Interviewer: The target is DNA primase from Arthrospira: MKISPEFAARLARLKSQEKIRVLVFLQVPPSNHQRSPRLSPEQRKAEMVATQKAAESSLNQIKPILSQYNGKLLAPSPSLLGTIPVEITVAGVYVLSQSNAVKSIIEDQDIN

The starting binder is a nanobody, numbered sequentially along its chain: EVQLVESGGGLVQAGGSLRLSCVASGINRDLLVMAWYRQPPGNERDWVATIFDDSTYYADSVKGRFTVSRDNAKNTLYLQMNSLEPEDTATYYCWDKINDIWGQGTLVTVSS

Backbone model:
């Protein structure tokens, strides 16, 4: 499930046009080197950059969804961990969760 | 072109049951997320239940008494309402949460 049960329950009671801030974990190919605790600092940085570049490809795949559902990128590019913060409608969150370019979606931190 | 039509409302005594139906029509319809809302007389519409894939979510006031389900072959959403109370009196609306399309509503009156 790309959305946690707790977040899904919250989405279920919100109206479709309500705006919500989320952190999108983009699909990236797995890397064998990222799972090794013995990587050098240089190797670790190189794998993070490769992850970021692969995430940019996945970001391009979701841009039509962002356009359709009043989505706004809250950062210019994905993080080194393959995440991108987004503000979008509740309807857009559901549609993002169906995209093969999205690994998971979490609610961004609460703001009073 | 795309329409949601509710039916099954009526007058029922407290403690009774009703089953509401919502039939969806239209070309290229995707029923990814559907919901029931209700509008008590003189009040705003209140969330009742949501169905997303096979998962269901309920307002606390109806949990354990109401069950939402759907039949994808018939493009129909159901709301089974048991142990009805006078406070459940409202016009009940079916809602396509992705496309922001509402039905016309069906009136449920629960007498004491």
């Amino acid at each position: 499930m790309k959305i946690s049960p707790e977040f899904a329950a919250r989405l279920a009671r919100l109206k479709s046009q309500e705006k919500i801030r989320v952190l999108v974990f983009l699909q990236v190919p797995p890397s064998n080197h990222q799972r090794s605790p013995r990587l050098s600092p240089e190797q670790r940085k190189a794998e993070m950059v490769a992850t970021q570049k692969a995430a940019e490809s996945s970001l391009n795949q979701i841009k039509p969804i962002l356009s359709q559902y009043n989505g706004k990128l809250l950062a210019p590019s994905p993080s080194l961990l393959g995440t991108i913060p987004v503000e979008i409608t509740v309807a857009g969150v559901y549609v993002l969760s169906q995209s093969n370019a999205v690994k998971s979606i979490i609610e961004d931190q609460d703001i009073n | 072109e795309v329409q949601l039509v509710e039916s099954g409302g009526g007058l029922v005594q407290a403690g009774g049951s009703l089953r509401l139906s919502c039939v969806a029509s239209g070309i290229n319809r995707d029923l990814l997320v559907m919901a029931w809302y209700r509008q008590p007389p003189g009040n705003e519409r209140d969330w009742v239940a949501t169905i997303f894939d096979d998962s269901t979510y309920y307002a606390d006031s109806v949990k354990g008494r109401f069950t939402v389900s759907r039949d994808n072959a018939k493009n129909t959403l159901y709301l089974q309402m048991n142990s009805l109370e006078p406070e459940d009196t409202a016009t009940y609306y079916c809602w396509d949460k992705i496309n922001d399309i509402w039905g016309q509503g069906t009136l449920v009156t629960v007498s004491s």

Designer: All structures and binding changes here come from a model's predictions, not from measurements.

Interviewer: What's the verdict on the binder edit Arg29Tyr?

Designer: Neutral. Predicted binding is unchanged. Neither side chain at this CDR1 position keeps contact with the target. The starting design remains the parent, the best design so far, on which each variant is built.

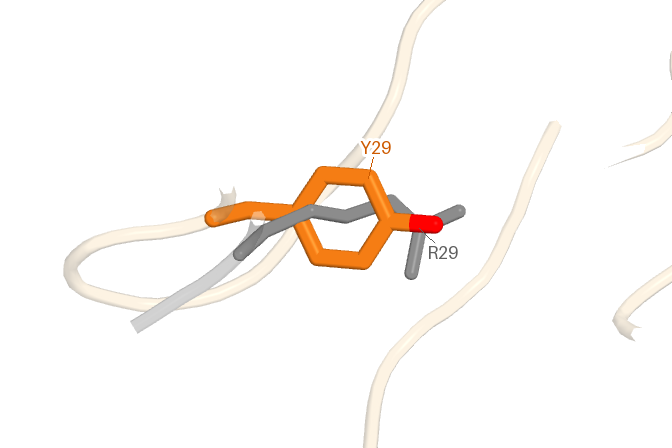
Arg29Tyr, with the old side chain gray and the new one orange; target residues, blue in close-ups, are too distant to appear. The close-ups each come from a single predicted structure, whose polar contacts are dashed; the discussion ignores those that don't recur across predictions.

Interviewer: Verdict on Lys97Phe with Asp100Thr?

Designer: Highly detrimental in the prediction. In CDR3, Lys97 hydrogen-bonds to the backbone of target Leu11, Ala12 and Leu14, while the binder's Asp100 only grazes the surface. The variant has no reliable placement. Phenylalanine cannot donate those bonds, a plausible cause, though the edits aren't separated.

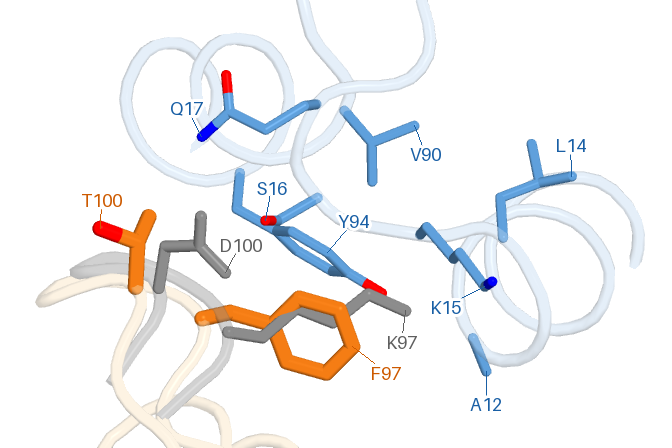
Lys97Phe and Asp100Thr overlaid on the parent's pose, near target Ala12, Leu14, Ser16 and Gln17.

Interviewer: Should I prioritize Ile98Val when choosing which binders to make?

Designer: No particular reason; expected binding is about the same. Isoleucine in CDR3 rests against target Tyr94 and Val95, whereas the shorter valine meets target Tyr69, apparently an even trade.

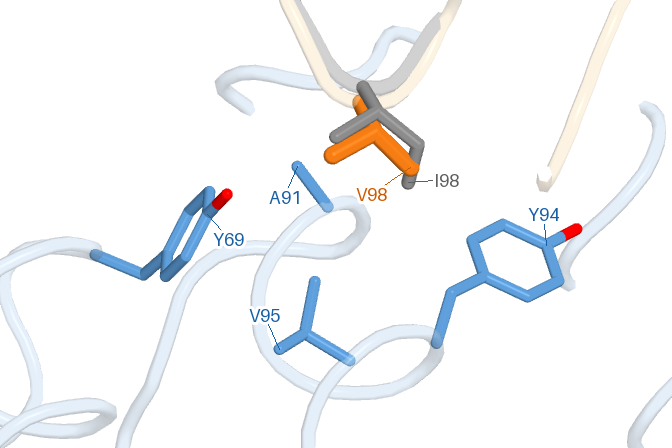
Ile98Val among target Tyr69, Ala91, Tyr94 and Val95.

Interviewer: True or false: relative to the parent, Ile98Phe would favor binding.

Designer: False; it is predicted to disfavor binding strongly. Isoleucine fits against target Tyr94 and Val95, but with phenylalanine no convincing complex emerges. Since valine is tolerated, the ring is probably too bulky.

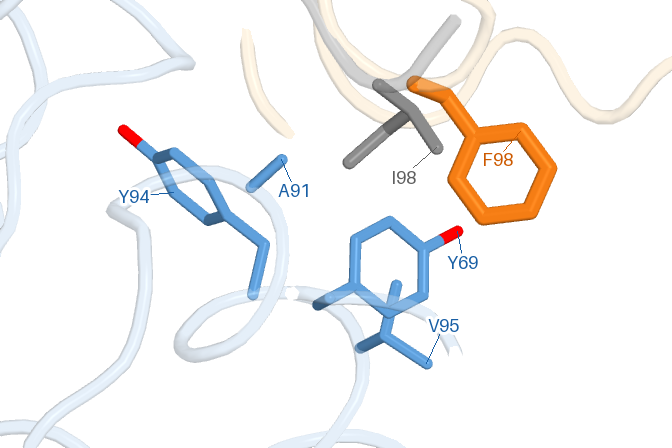
Ile98Phe overlaid on the parent's pose, beside target Tyr69, Tyr94 and Val95.

Interviewer: What's the verdict on Leu32Val with Phe52Tyr?

Designer: Neutral. Modelled binding holds steady. Valine in CDR1 keeps leucine's contact with target Gln98. Tyrosine in CDR2 still lies against target Tyr94, also reaches Met1 and Ile3, and hydrogen-bonds to target Ser97. The added contacts bring no evident benefit, so the parent stays.

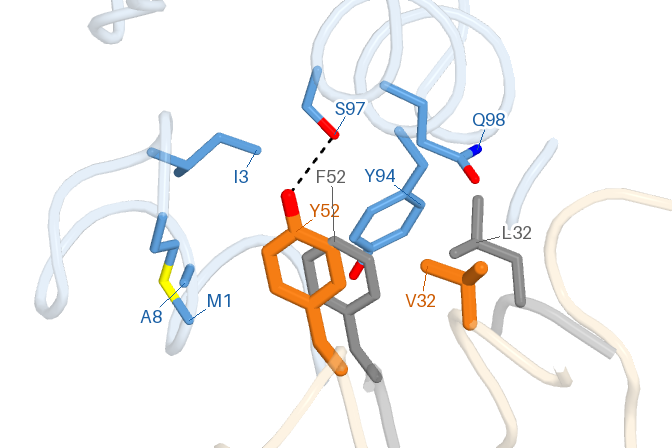
Phe52Tyr and Leu32Val with target Met1, Ile3, Tyr94, Ser97 and Gln98.

Interviewer: Verdict on Tyr57His?

Designer: Neutral, as computed. Either ring in CDR2 covers Ala8, Ala9 and Ala12 on a target helix, whose small side chains offer a shallow surface for a flat ring. The binder's Ile98 also picks up target Ala91, without apparent effect.

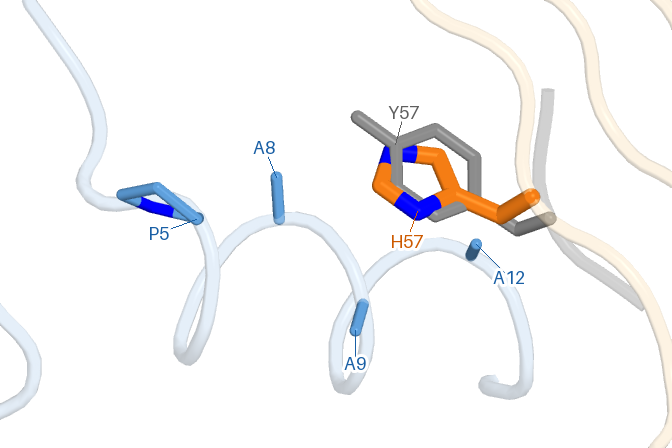
Tyr57His facing target Ala8, Ala9 and Ala12.

Interviewer: Should I prioritize Leu32Ile with Thr50Gly?

Designer: No, deprioritize it; predicted binding falls sharply. Leu32 touches target Gln98, and Thr50 in CDR2 both sits against target Ala12 and hydrogen-bonds to its backbone. The variant cannot be placed with confidence. I suspect the loss of threonine's side chain, but either edit could contribute.

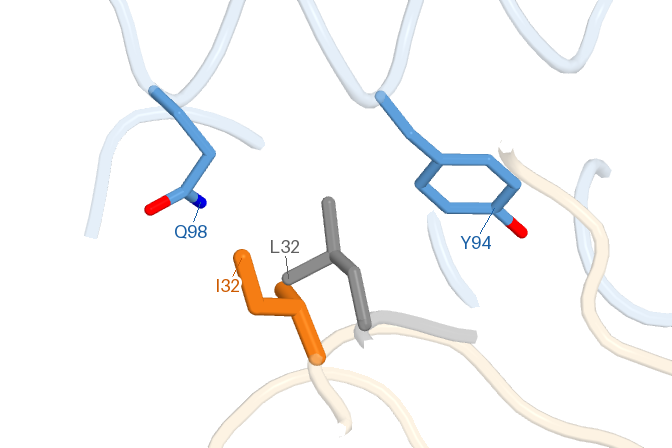
Leu32Ile beside target Tyr94 and Gln98.

Interviewer: True or false: Val33Leu with Tyr57Asp would favor binding.

Designer: False; expected binding is far weaker. In the parent, Val33 in CDR1 meets target Tyr94, and the binder's Tyr57 covers the target's alanines. The variant finds no dependable binding mode. Leucine might crowd its site, and aspartate puts a charge against a nonpolar patch, but this pair can't distinguish those explanations.

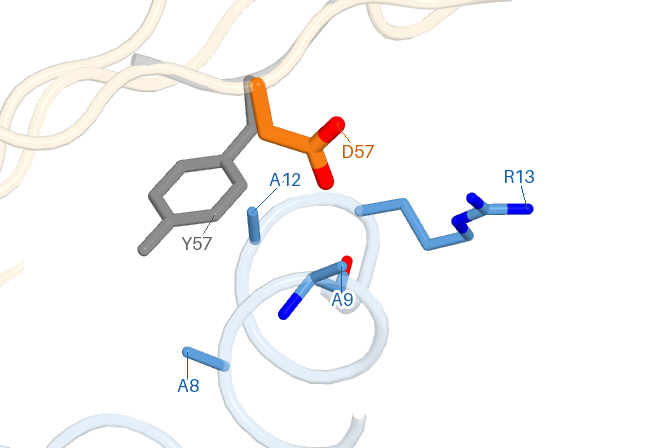
Tyr57Asp overlaid on the parent's pose, near target Ala8, Ala9, Ala12 and Arg13.

Interviewer: What's the verdict on Asp53Glu?

Designer: Favorable: predicted binding improves. Aspartate at this CDR2 position makes no lasting contact, while glutamate hydrogen-bonds to target Gln98. The charge is the same, so the extra methylene probably supplies the reach. This variant becomes the parent.

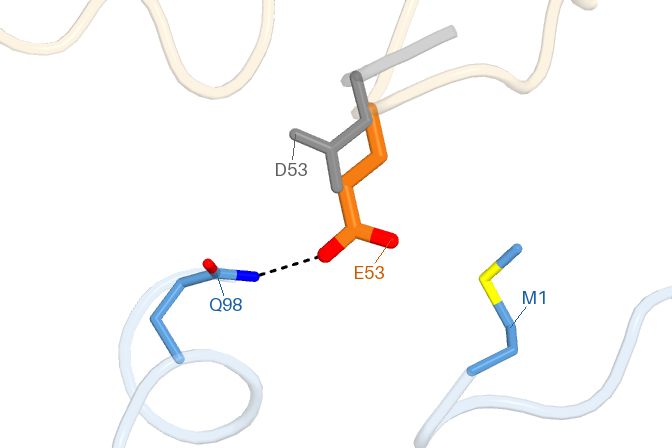
Asp53Glu with target Met1 and Gln98.

Interviewer: Verdict on Tyr57Phe with Ile98Val?

Designer: Neutral in the model. Phenylalanine covers the same target alanines, suggesting tyrosine's hydroxyl is dispensable. Valine exchanges target Ala91, Tyr94 and Val95 for Tyr69. The parent doesn't change.

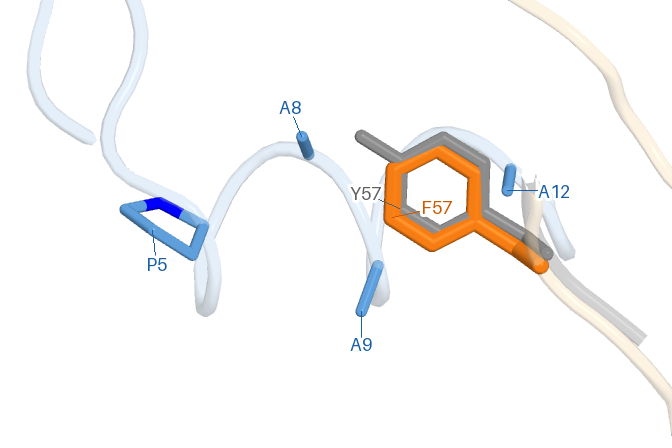
Tyr57Phe against target Ala8, Ala9 and Ala12.

Interviewer: Should I prioritize Phe52Glu?

Designer: No; computed binding drops steeply. Phenylalanine lies against target Tyr94, and with glutamate the binder's position becomes uncertain. Replacing ring-to-ring packing with a carboxylate, which prefers water, is likely costly.

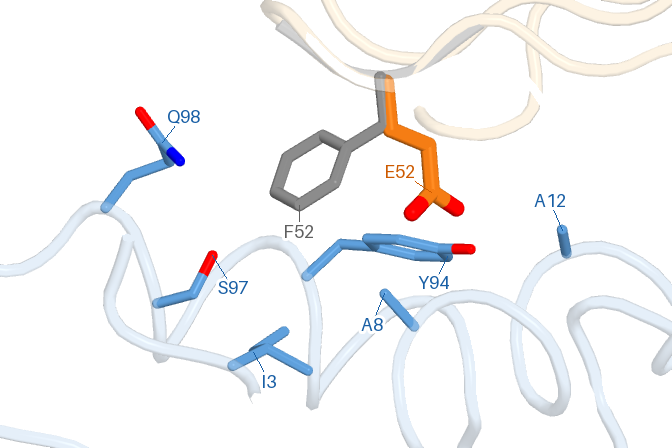
Phe52Glu overlaid on the parent's pose, near target Ile3, Tyr94 and Ser97.

Interviewer: True or false: relative to the parent, Leu32Phe would favor binding.

Designer: False; predicted binding is essentially unaffected. Leucine in this parent touches target Tyr94 and Gln98. Phenylalanine keeps only the latter, while the binder's Phe52 gains target Ile3. The position seems to have room for a ring without needing one.

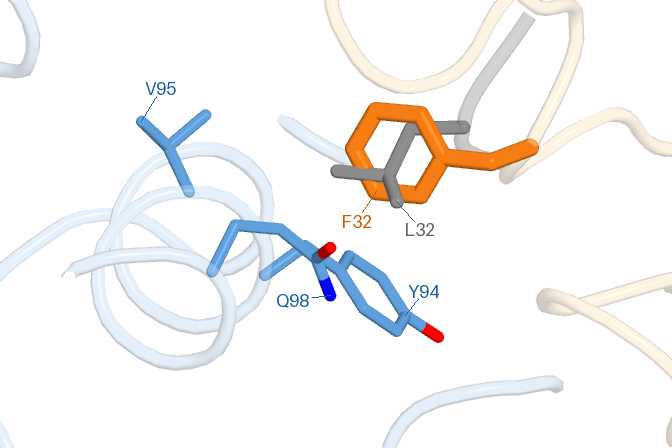
Leu32Phe beside target Tyr94, Val95 and Gln98.

Interviewer: What's the verdict on Phe52Asn?

Designer: Unfavorable, with much weaker predicted binding. Asparagine hardly reaches target Tyr94, where phenylalanine packs, and the binder's Leu32 loses that tyrosine too. Asparagine is uncharged, so the problem it shares with glutamate is probably the missing ring.

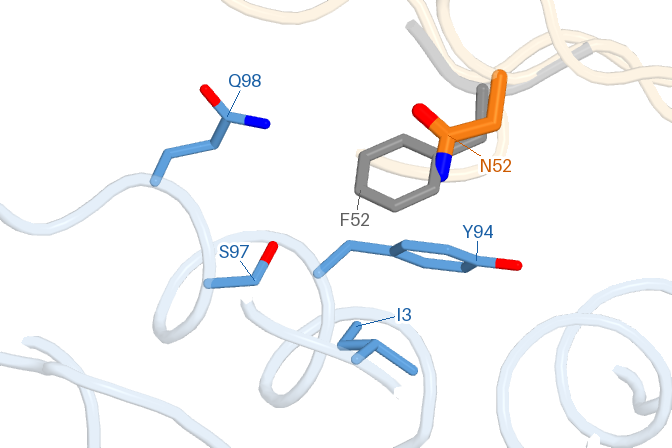
Phe52Asn with target Ile3, Tyr94, Ser97 and Gln98.

Interviewer: Verdict on Leu32Met with Lys97Leu?

Designer: Severely detrimental, as modelled. The parent's Leu32 meets target Tyr94 and Gln98, and its Lys97 bonds to the target backbone where a helix ends, a place where free carbonyls can welcome an ammonium group. The variant has no trustworthy pose. Position 32 tolerates other edits, so I suspect the lost lysine, though that edit isn't isolated.

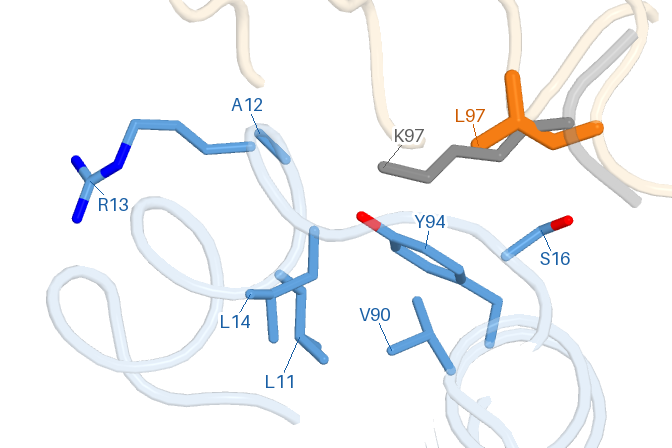
Lys97Leu overlaid on the parent's pose, near target Leu11, Ala12, Leu14 and Tyr94.

Interviewer: Should I prioritize Val33Leu by itself?

Designer: No, deprioritize it; expected binding falls a long way. Valine sits against target Tyr94, and leucine leaves the complex poorly defined, which suggests a tight space. This edit could account for the earlier result with Tyr57Asp, so the aspartate's own effect remains unknown.

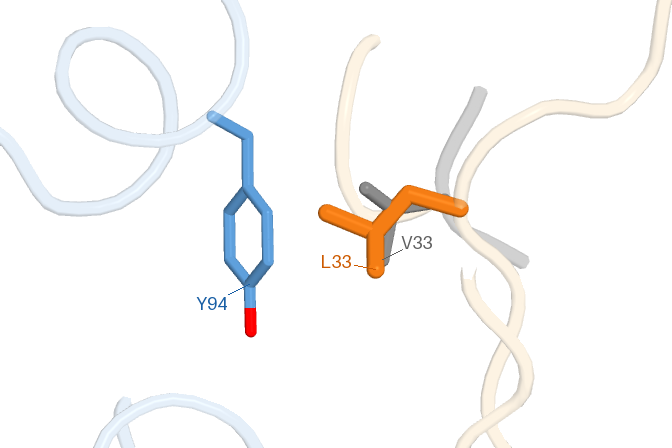
Val33Leu next to target Tyr94.

Interviewer: True or false: Trp95Thr with Ile98Val would favor binding.

Designer: True, in the prediction, and both edits join the parent. In CDR3, tryptophan touches target Ser16, whereas threonine has no persistent contact. Valine again moves from target Ala91, Tyr94 and Val95 to Tyr69. The binder's Asp100 gains target Gln17, and its Lys97 loses contact with target Tyr94.

These contacts don't clearly explain the gain. Removing the bulky tryptophan may let the loop settle differently, but although Ile98Val is neutral earlier, Trp95Thr may depend on it here.

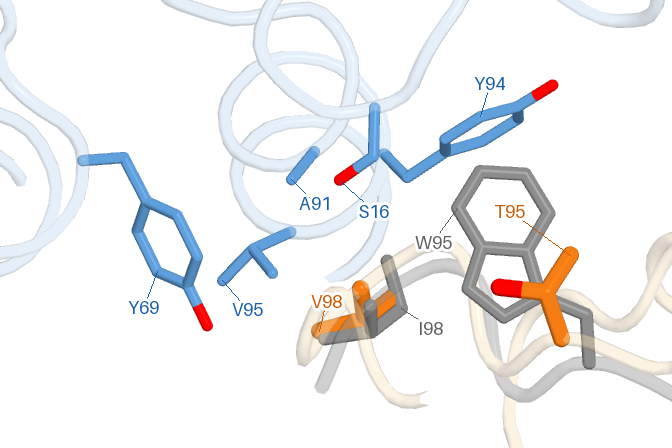
Ile98Val and Trp95Thr with target Ser16, Tyr69, Ala91, Tyr94 and Val95.

Interviewer: What's the verdict on Leu31Pro?

Designer: Neutral. Computed binding is unchanged. Neither residue steadily engages the target, and CDR1 appears to tolerate proline's restricted backbone here. The parent keeps leucine.

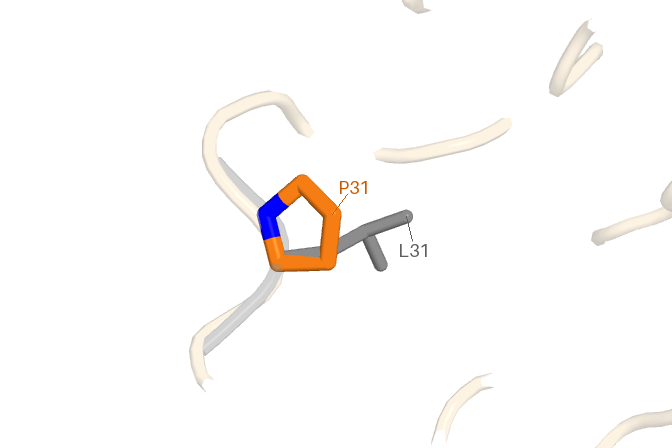
Leu31Pro, with no target residue near enough to draw.

Interviewer: Verdict on Tyr57Arg?

Designer: Detrimental to predicted binding. Arginine touches target Ala8, Ala9 and Ala12 just as tyrosine does, so the contacts alone don't explain it. A flexible, charged chain probably suits this nonpolar patch less well than an aromatic ring.

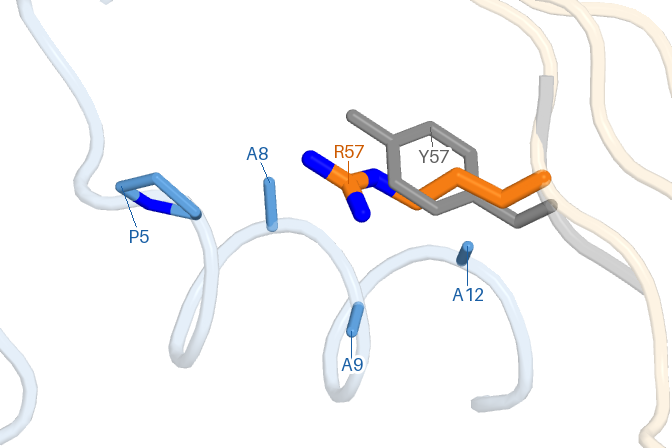
Tyr57Arg facing target Pro5, Ala8, Ala9 and Ala12.

Interviewer: Should I prioritize Asp54Ser with Tyr57Phe?

Designer: No particular reason; modelled binding stays level. Position 54 in CDR2 has no stable contact before or after, and phenylalanine preserves tyrosine's coverage of the target alanines. Neither edit is kept.

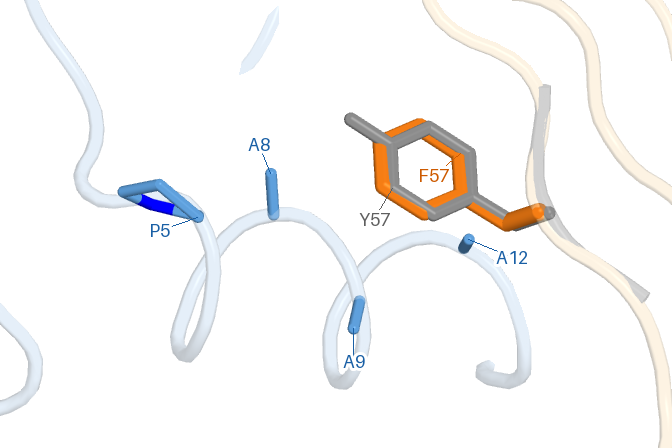
Tyr57Phe beside target Pro5, Ala8, Ala9 and Ala12.

Interviewer: Which design is best overall?

Designer: The one carrying Asp53Glu, Trp95Thr and Ile98Val. It is predicted to bind far better than the start, with moderate confidence in the modelled interface. Its sequence is: EVQLVESGGGLVQAGGSLRLSCVASGINRDLLVMAWYRQPPGNERDWVATIFEDSTYYADSVKGRFTVSRDNAKNTLYLQMNSLEPEDTATYYCTDKVNDIWGQGTLVTVSS

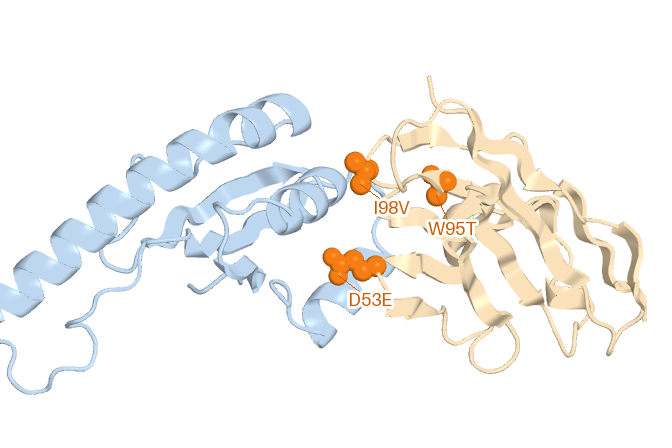
The final complex, with the target pale blue, the binder pale orange and the side chains changed from the start as orange spheres.

Interviewer: What does this target want from a binder?

Designer: The predictions favor holding two patches. The first surrounds target Ala12. The binder's Lys97 bonds to the backbone at that helix end, and its Thr50 and framework Trp47 bond to the Ala12 backbone too. Keeping them looks prudent, though Lys97 and Thr50 change only in paired edits and Trp47 is never varied. Binder position 57 does best with a ring over the target's alanines, whether tyrosine, phenylalanine or histidine.

The second surrounds target Tyr94. There the predictions favor an aromatic ring at binder position 52, valine at 33, a compact branched side chain at 98, and glutamate at 53 to reach target Gln98. Binder Thr95 and Val98 are favored as a pair, while position 32 accepts several hydrophobic sizes.

They argue against enlarging binder Val33 to leucine, putting phenylalanine at 98, replacing the ring at 52 with a polar chain, or placing arginine at 57. Edits that stay out of contact, as at binder positions 29, 31 and 54, bring no predicted gain in these variants.